Interviewer: The target is a transcriptional regulator: MATLGDLERSIMERLWQSDAPVTAAELRDELAHKTSAGKDLALTTMLTVLSRLERKGFVDRDRKVRPHLYFAVTTRADHTAELLQQVLGSEPDRAAALARFVGQVSPQEADTLRQLLEQRAATPGDESSSTSAIRATPAN

The starting antibody Fv is: VH: EVQLVQSGAEVKKPGSSVKVSCKASGYTFTERYMHWVRQAPGQGLEWIGEILPKYDAINYNQKFKDRATLTVDKSTSTAYMELSSLRSEDTAVYYCARGPAGGIQHRTYDIWGQGTLVTVSS VL: DIQMTQSPSSVSASVGDRVTITCKASQGISNYFAWYQQKPGKSPKLLIYAADKLQSGVPSRFSDSGSGTDFTLTISSLQPEDFATYFCQQGRSSPYTFGGGTKVEIK

Predicted complex (target, then binder):
Amino acid sequence: MATLGDLERSIMERLWQSDAPVTAAELRDELAHKTSAGKDLALTTMLTVLSRLERKGFVDRDRKVRPHLYFAVTTRADHTAELLQQVLGSEPDRAAALARFVGQVSPQEADTLRQLLEQRAATPGDESSSTSAIRATPAN
Amino acid sequence: EVQLVQSGAEVKKPGSSVKVSCKASGYTFTERYMHWVRQAPGQGLEWIGEILPKYDAINYNQKFKDRATLTVDKSTSTAYMELSSLRSEDTAVYYCARGPAGGIQHRTYDIWGQGTLVTVSS
Amino acid sequence: DIQMTQSPSSVSASVGDRVTITCKASQGISNYFAWYQQKPGKSPKLLIYAADKLQSGVPSRFSDSGSGTDFTLTISSLQPEDFATYFCQQGRSSPYTFGGGTKVEIK
């Protein structure tokens, strides 16, 4: 399971809570008072960590504006789903693991899952393997 | 709930300017990019530019940089797009559009205004 | 500028058919990619963002596959309300550009 260091996780948590991309200086300032490590946080350190997150595929930036604006590449939900898939992918008996998970969810979560599964069953199965796909034809 | 309401259709002469407004409601206006996109009759979509009100961060399509001006009024949650030196080729429906929060989604457009037809004719 | 080449320009299909629309970028755009649906006289509507993520409220008969430069929108079972023009869009590099559109007509 991929792990993030404490500062990396703090940056990602802040980016996931943000409605818009943010500057490195704003991230530094917001994190400076939340952790003991953050109280000494230099802008150059923030830029270095952001560059590392960018190389890892967690963060990207809008380079067309100054100062640069940083944003998370995926949502928190997408990252959580990826971690769950990695855990399930290593599981020898996925059906048993899923059955146990479903038995542990709240009644509200169970209703949500049921609705999502019903919506998916109503559409993807209607594409019959016997129906010929119609390929795009270039306009003449 | 979330709405972008644009100003009404305009008829303009060549060489004049037009300023289209886009009033936002139902979300925190300053925290999201506002994009401007146009569509000539029977044609595709063309991106004009974007503005993030929180930082006054503006990025123009280079094609429009000398003629387009994006501004906002944060107190009324209203975005503006002004296009100067109008030509007949500028006849189009002009849309404002907002992206969803977070991630690369801010470069996509989940909520659109109703469009403003600008007709440029002599 | 990144050009988005969309094909076909139009397609005629019957209700229940599987329809595919392709979009090709002139250079790599990773997953900075979206599909929009536009009905006559209406604003575009976001269908798919980040290459393969379905926008909330969009039926699951819509899907996308591909990454990098080649993307395919699939409508698994065409419905009467799917008569529209579809546009692809890249968000990797300014100016953010759209494909030329594909008009889906129901026979």

All structures and binding outcomes here are computed predictions, not measurements.

The first candidate combines H:Tyr33 to Val and L:Ser93 to Asp, numbering each chain sequentially, with H: for heavy, L: for light and target residues unprefixed. What happens?

Designer: Predicted affinity is higher, and this becomes the parent for subsequent substitutions. In CDR-H1, valine keeps the tyrosine's contact with Pro21 but gives up its hydrogen bond to Asp62. In CDR-L3, where serine has no steady partner, aspartate forms a salt bridge with Lys64. The binder also shifts, and neither substitution can take the credit alone.

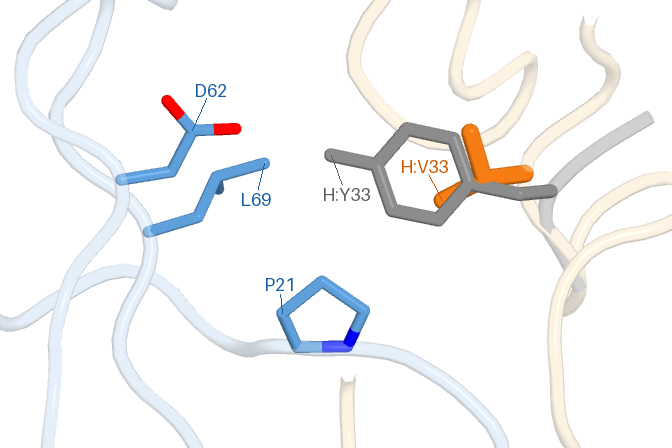
H:Tyr33 to Val near Pro21, Asp62 and Leu69, with the old side chain gray, the new one orange and target residues blue. Only one of the repeated predictions is pictured each time, with dashes for its possible hydrogen bonds; the discussion ignores those that don't recur across predictions.

Interviewer: What about L:Ala51 to Gly, in CDR-L2?

Designer: It gives higher predicted affinity and is carried forward. Neither residue touches the target consistently, so local contacts don't explain the gain. The pose moves, bringing H:Ala101 against Asp19 while H:Leu52 and H:Ile104 lose some packing.

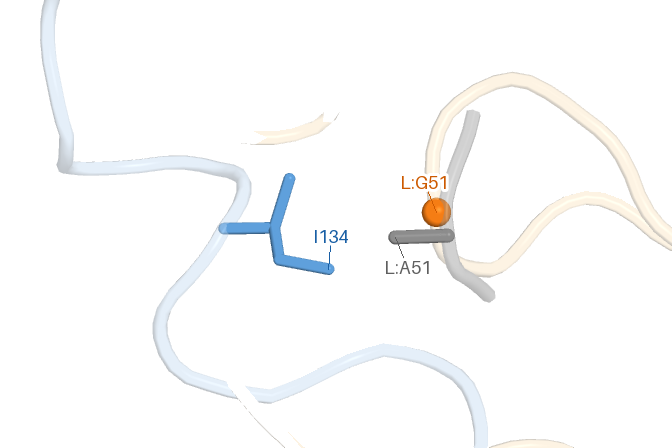
L:Ala51 to Gly with Ile134, the old binder overlaid on the new pose.

Interviewer: And H:His106 to Ile with L:Ser94 to Gln?

Designer: Predicted affinity is much lower. In CDR-H3, isoleucine still rests on Pro21 and Phe71, as histidine does. In CDR-L3, however, the serine's hydrogen bonds to Lys64 disappear, along with the neighbouring L:Asp93 salt bridge. That loosened grip may be the cost, though the substitutions aren't separated.

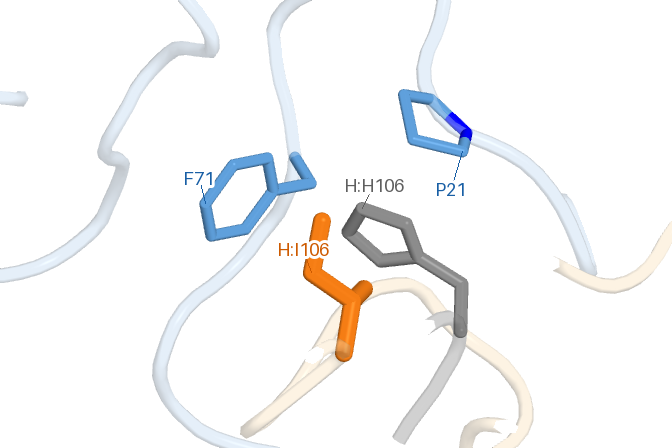
H:His106 to Ile beside Pro21 and Phe71.

Interviewer: How does H:Asn59 to Trp fare?

Designer: Its predicted affinity is far lower. This CDR-H2 asparagine only grazes Lys64 and Val65, and with tryptophan the binder cannot be placed reliably. The large ring may be hard to accommodate here.

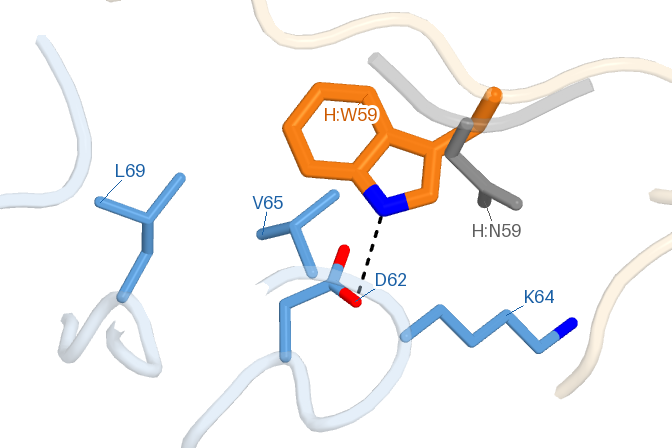
H:Asn59 to Trp near Asp62, Lys64, Val65 and Leu69.

Interviewer: What comes of H:Lys54 to Ile plus H:Ala101 to Leu?

Designer: Much lower predicted affinity, with no dependable binding arrangement. In the parent, H:Lys54 in CDR-H2 pairs with Glu26, despite the like charge of Arg14 nearby, and H:Ala101 in CDR-H3 touches Asp19. Isoleucine cannot make that salt bridge, and leucine adds hydrophobic bulk beside an acid. Either could hurt.

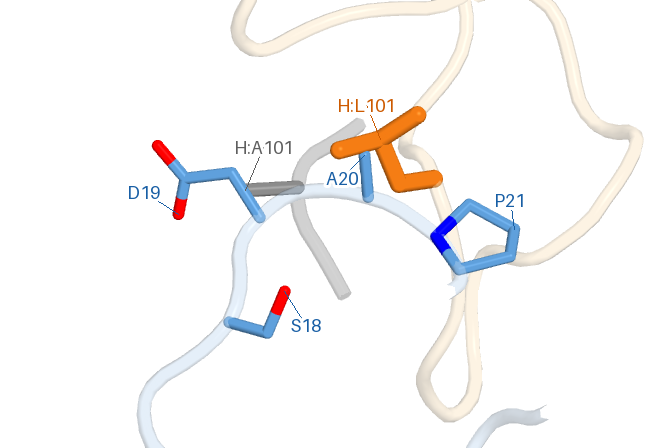
H:Ala101 to Leu near Ser18, Asp19, Ala20 and Pro21, overlaid on the parent's pose.

Interviewer: And H:Arg32 to Gly, in CDR-H1?

Designer: Predicted affinity is far lower, and the pose becomes uncertain. Arginine lies against Asp19, offering positive charge to an acidic spot on a target loop. Glycine removes that side chain and may also loosen the binder's own loop.

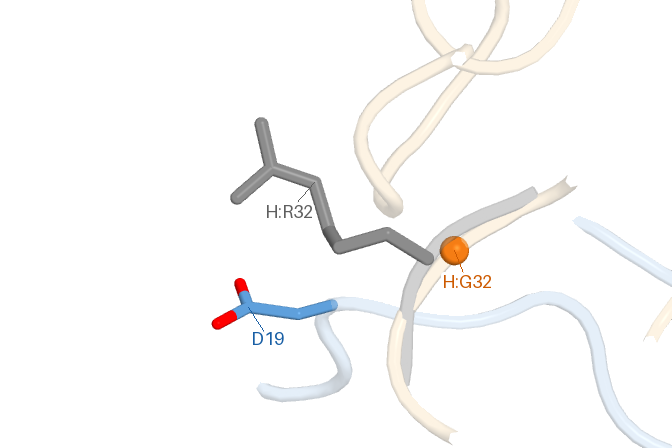
H:Arg32 to Gly beside Asp19.

Interviewer: Suppose H:Ala57 to Ile, H:Pro100 to Gly and H:Gly103 to Ser come together?

Designer: Predicted affinity is higher, and all three enter the parent. In CDR-H2, alanine reaches only Val65, whereas isoleucine covers the hydrophobic patch of Val65, Pro67 and Leu69. In CDR-H3, serine turns a glancing contact into hydrogen bonds with the strand backbone at Ala72 and Val73. H:Gly100 brushes Asp19, where proline has no steady contact. The pose shifts, adding packing by H:Leu52 and H:Ile104, and the gain belongs to the set.

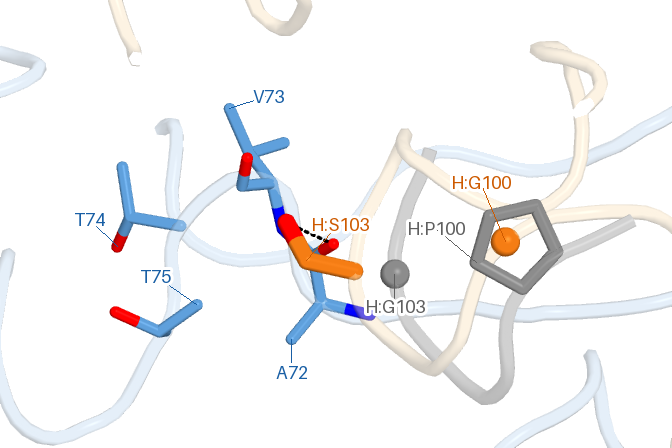
H:Gly103 to Ser and H:Pro100 to Gly, with Ala72, Val73, Thr74 and Thr75.

Interviewer: What does L:Asn31 to Lys do?

Designer: Predicted affinity is about the same, so the parent stays. This CDR-L1 asparagine has no regular partner, and lysine merely skims Thr74 and Asp78 without forming a salt bridge.

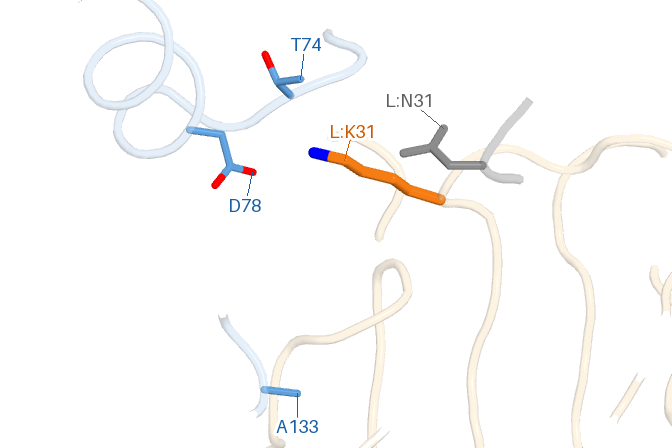
L:Asn31 to Lys near Thr74, Asp78 and Ala133.

Interviewer: How about H:Tyr55 to Ile, H:Ala101 to Ile and H:Arg107 to Glu?

Designer: That candidate has much lower predicted affinity and no trustworthy pose. The parent's CDR-H2 tyrosine lies against Val22, Thr23, Glu26 and Leu69, hydrogen bonding to Glu26 and the Thr23 backbone. Isoleucine lacks both its ring and its hydroxyl. However, H:Ala101 on Asp19 and H:Arg107 on Phe71 change too, so the cause is unresolved.

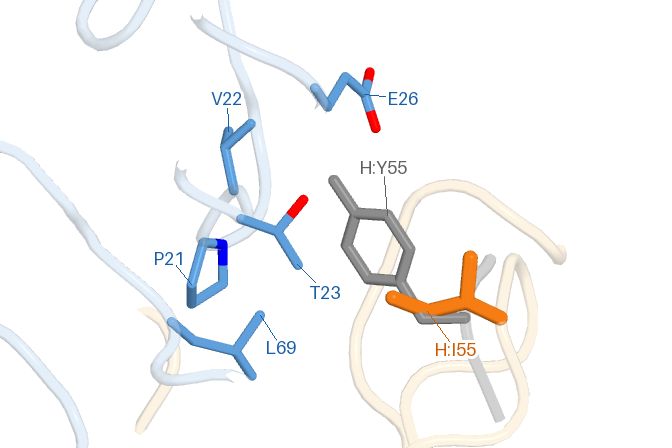
H:Tyr55 to Ile among Pro21, Val22, Thr23, Glu26 and Leu69, overlaid on the parent's pose.

Interviewer: And H:His106 to Trp with L:Asn31 to Phe?

Designer: Predicted affinity is essentially unchanged, and neither is kept. Tryptophan retains Pro21 and Phe71 and adds Asp62, while phenylalanine hardly reaches Ala136. Meanwhile H:Ser103 trades its backbone partners, Ala72 and Val73, for Thr74. Gains and losses may cancel.

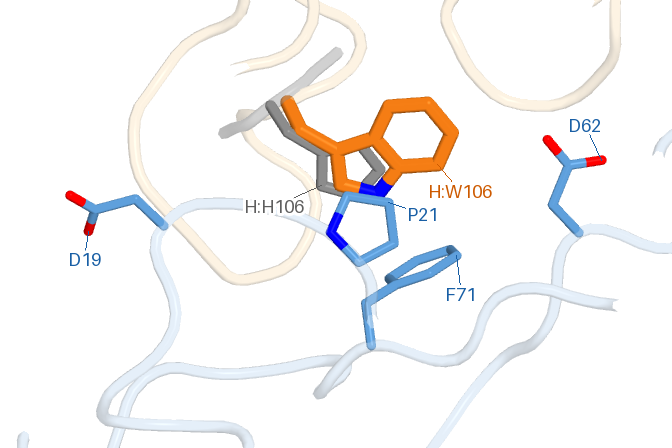
H:His106 to Trp with Asp19, Pro21, Asp62 and Phe71.

Interviewer: What follows from H:Ile57 to Phe and H:Ala101 to His?

Designer: Lower predicted affinity. Phenylalanine covers the same patch as isoleucine, and histidine adds a hydrogen bond to Asp19, but H:Leu52 leaves Leu69 and the L:Asp93 salt bridge opens. One or both larger side chains may disturb the fit elsewhere.

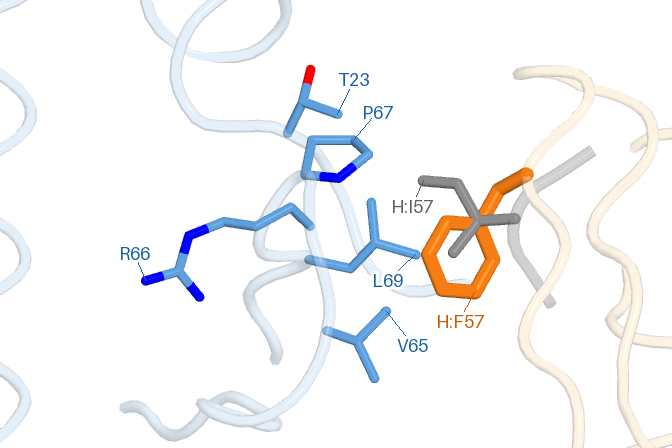
H:Ile57 to Phe near Thr23, Val65, Arg66, Pro67 and Leu69.

Interviewer: What does H:Asn59 to Trp do in the current parent?

Designer: Predicted affinity comes out lower. Tryptophan keeps the Val65 contact and adds Leu69, but the binder shifts and H:Leu52 comes off Pro21. As before, the ring seems to fit poorly, even though it touches more of the target.

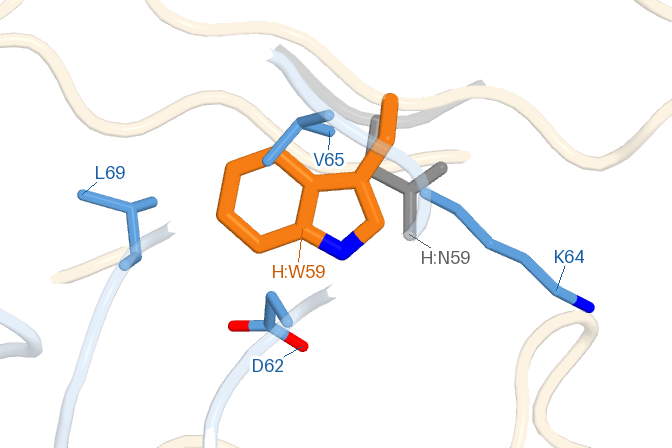
H:Asn59 to Trp with Asp62, Lys64, Val65 and Leu69.

Interviewer: And H:Asn59 to Trp together with H:Ala101 to Arg?

Designer: Here predicted affinity is far lower than the parent's. Tryptophan touches Lys64 and Val65, and arginine gains a salt bridge with Asp19, yet H:Ser103 loses its bonds to Ala72 and Val73, and H:Leu52 loses Pro21. The drop exceeds that for tryptophan alone, suggesting that arginine adds a cost in this pairing, perhaps by displacing CDR-H3.

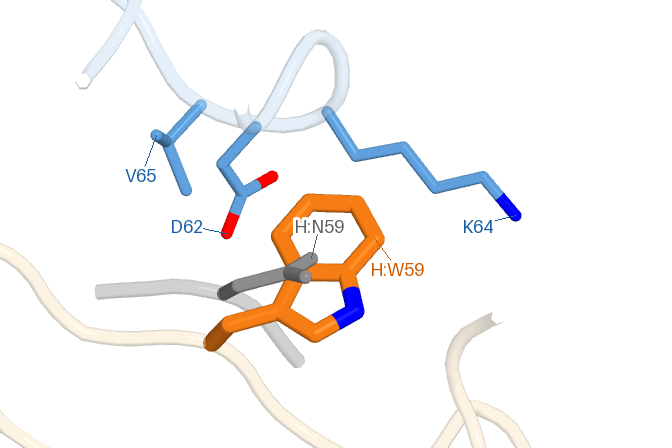
H:Asn59 to Trp beside Asp62, Lys64 and Val65.

Interviewer: How do H:Asn59 to Gln and L:Lys53 to Arg compare?

Designer: Predicted affinity holds roughly level, so the parent stands. Glutamine stays on Val65 and adds a hydrogen bond to Asp62, while H:Leu52 loses Pro21. In CDR-L2, arginine makes the same salt bridge to Asp78 as lysine. Both substitutions conserve the chemistry, which probably explains the tolerance.

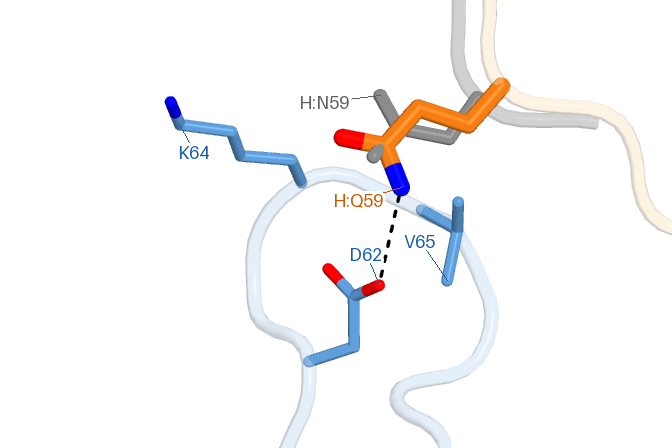
H:Asn59 to Gln beside Asp62, Lys64 and Val65.

Interviewer: What about L:Asp93 to Thr?

Designer: There is little change in predicted affinity, and aspartate stays. Threonine gives up the salt bridge and only brushes Lys64, so that charge pair appears to contribute little in this parent.

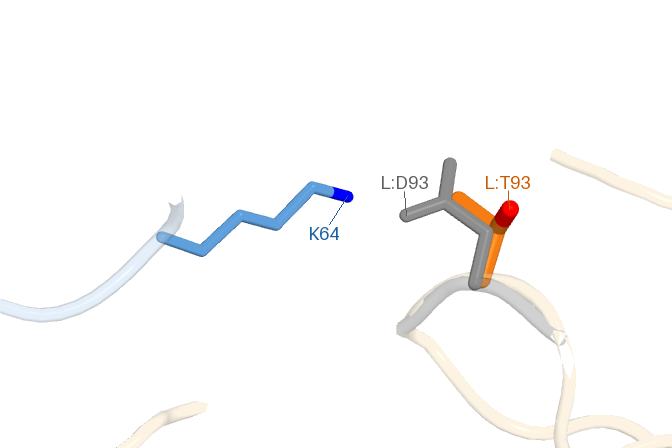
L:Asp93 to Thr beside Lys64.

Interviewer: And H:Ala101 to Lys by itself?

Designer: Predicted affinity is similar, and alanine is retained. Lysine rests against Asp19 as alanine does, without a salt bridge. Length or positive charge alone therefore seems unlikely to explain the losses in earlier candidates that alter this position.

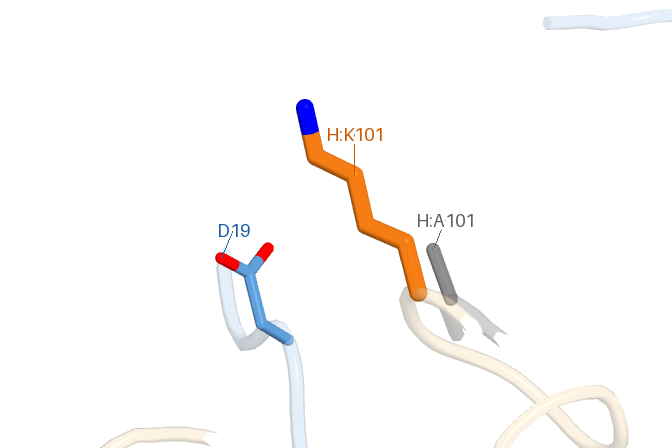
H:Ala101 to Lys beside Asp19.

Interviewer: What happens with H:Val33 to Tyr and L:Asp93 to Ser?

Designer: Predicted affinity is much lower. Restoring these starting residues leaves no convincing pose. In the parent, valine lightly touches Ala20 and Pro21, and aspartate pairs with Lys64. Since threonine can replace that aspartate, the likelier problem is tyrosine crowding the interface, although no candidate isolates it.

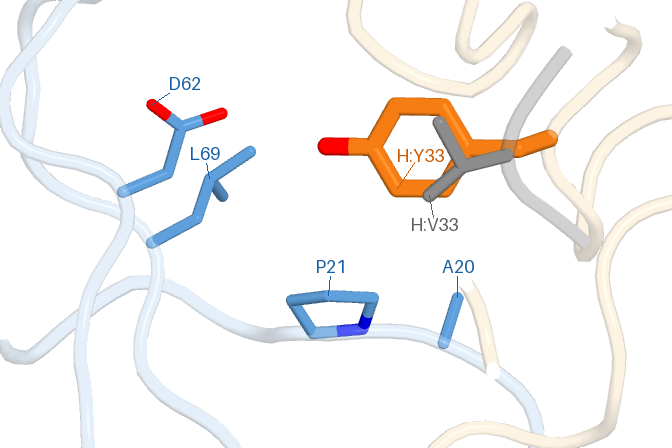
H:Val33 to Tyr near Ala20, Pro21, Asp62 and Leu69.

Interviewer: Which design is best overall?

Designer: The one carrying H:Val33, H:Ile57, H:Gly100, H:Ser103, L:Gly51 and L:Asp93. Its predicted affinity is far higher than the starting design's, and its interface is modelled with confidence.

Its sequence is: VH: EVQLVQSGAEVKKPGSSVKVSCKASGYTFTERVMHWVRQAPGQGLEWIGEILPKYDIINYNQKFKDRATLTVDKSTSTAYMELSSLRSEDTAVYYCARGGAGSIQHRTYDIWGQGTLVTVSS VL: DIQMTQSPSSVSASVGDRVTITCKASQGISNYFAWYQQKPGKSPKLLIYAGDKLQSGVPSRFSDSGSGTDFTLTISSLQPEDFATYFCQQGRDSPYTFGGGTKVEIK

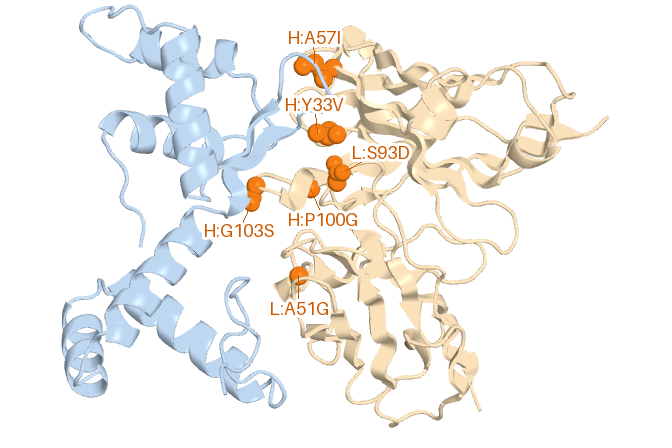
The whole final complex, with the target pale blue, the binder pale orange and side chains that differ from the start as orange spheres.

Interviewer: So what does this target want from a binder?

Designer: The predictions favor hydrophobic packing bordered by complementary charges. In CDR-H2, aliphatic H:Leu52 and H:Ile57 cover Ala20, Pro21, Val65, Pro67 and Leu69, while H:Tyr55 supplies a ring and hydrogen bonds around Thr23 and Glu26. H:Ile104, H:His106, H:Arg107 and L:Tyr32 gather around Phe71, and the small, polar H:Ser103 bonds to the adjoining backbone. Basic side chains meet the target's acids: H:Arg32 with Asp19, H:Lys54 with Glu26, L:Arg92 with Asp60 and L:Lys53 with Asp78. Among these, the evidence is most direct for H:Arg32.

They also favor modest side chains at H:33 and H:59, and keeping L:Ser94 against Lys64, while L:31 and L:93 allow some variation. They disfavor tryptophan at H:59, glycine at H:32, and combinations that strip away the polar partners of Glu26. An added contact is not enough to raise predicted affinity, particularly when existing ones are lost in exchange.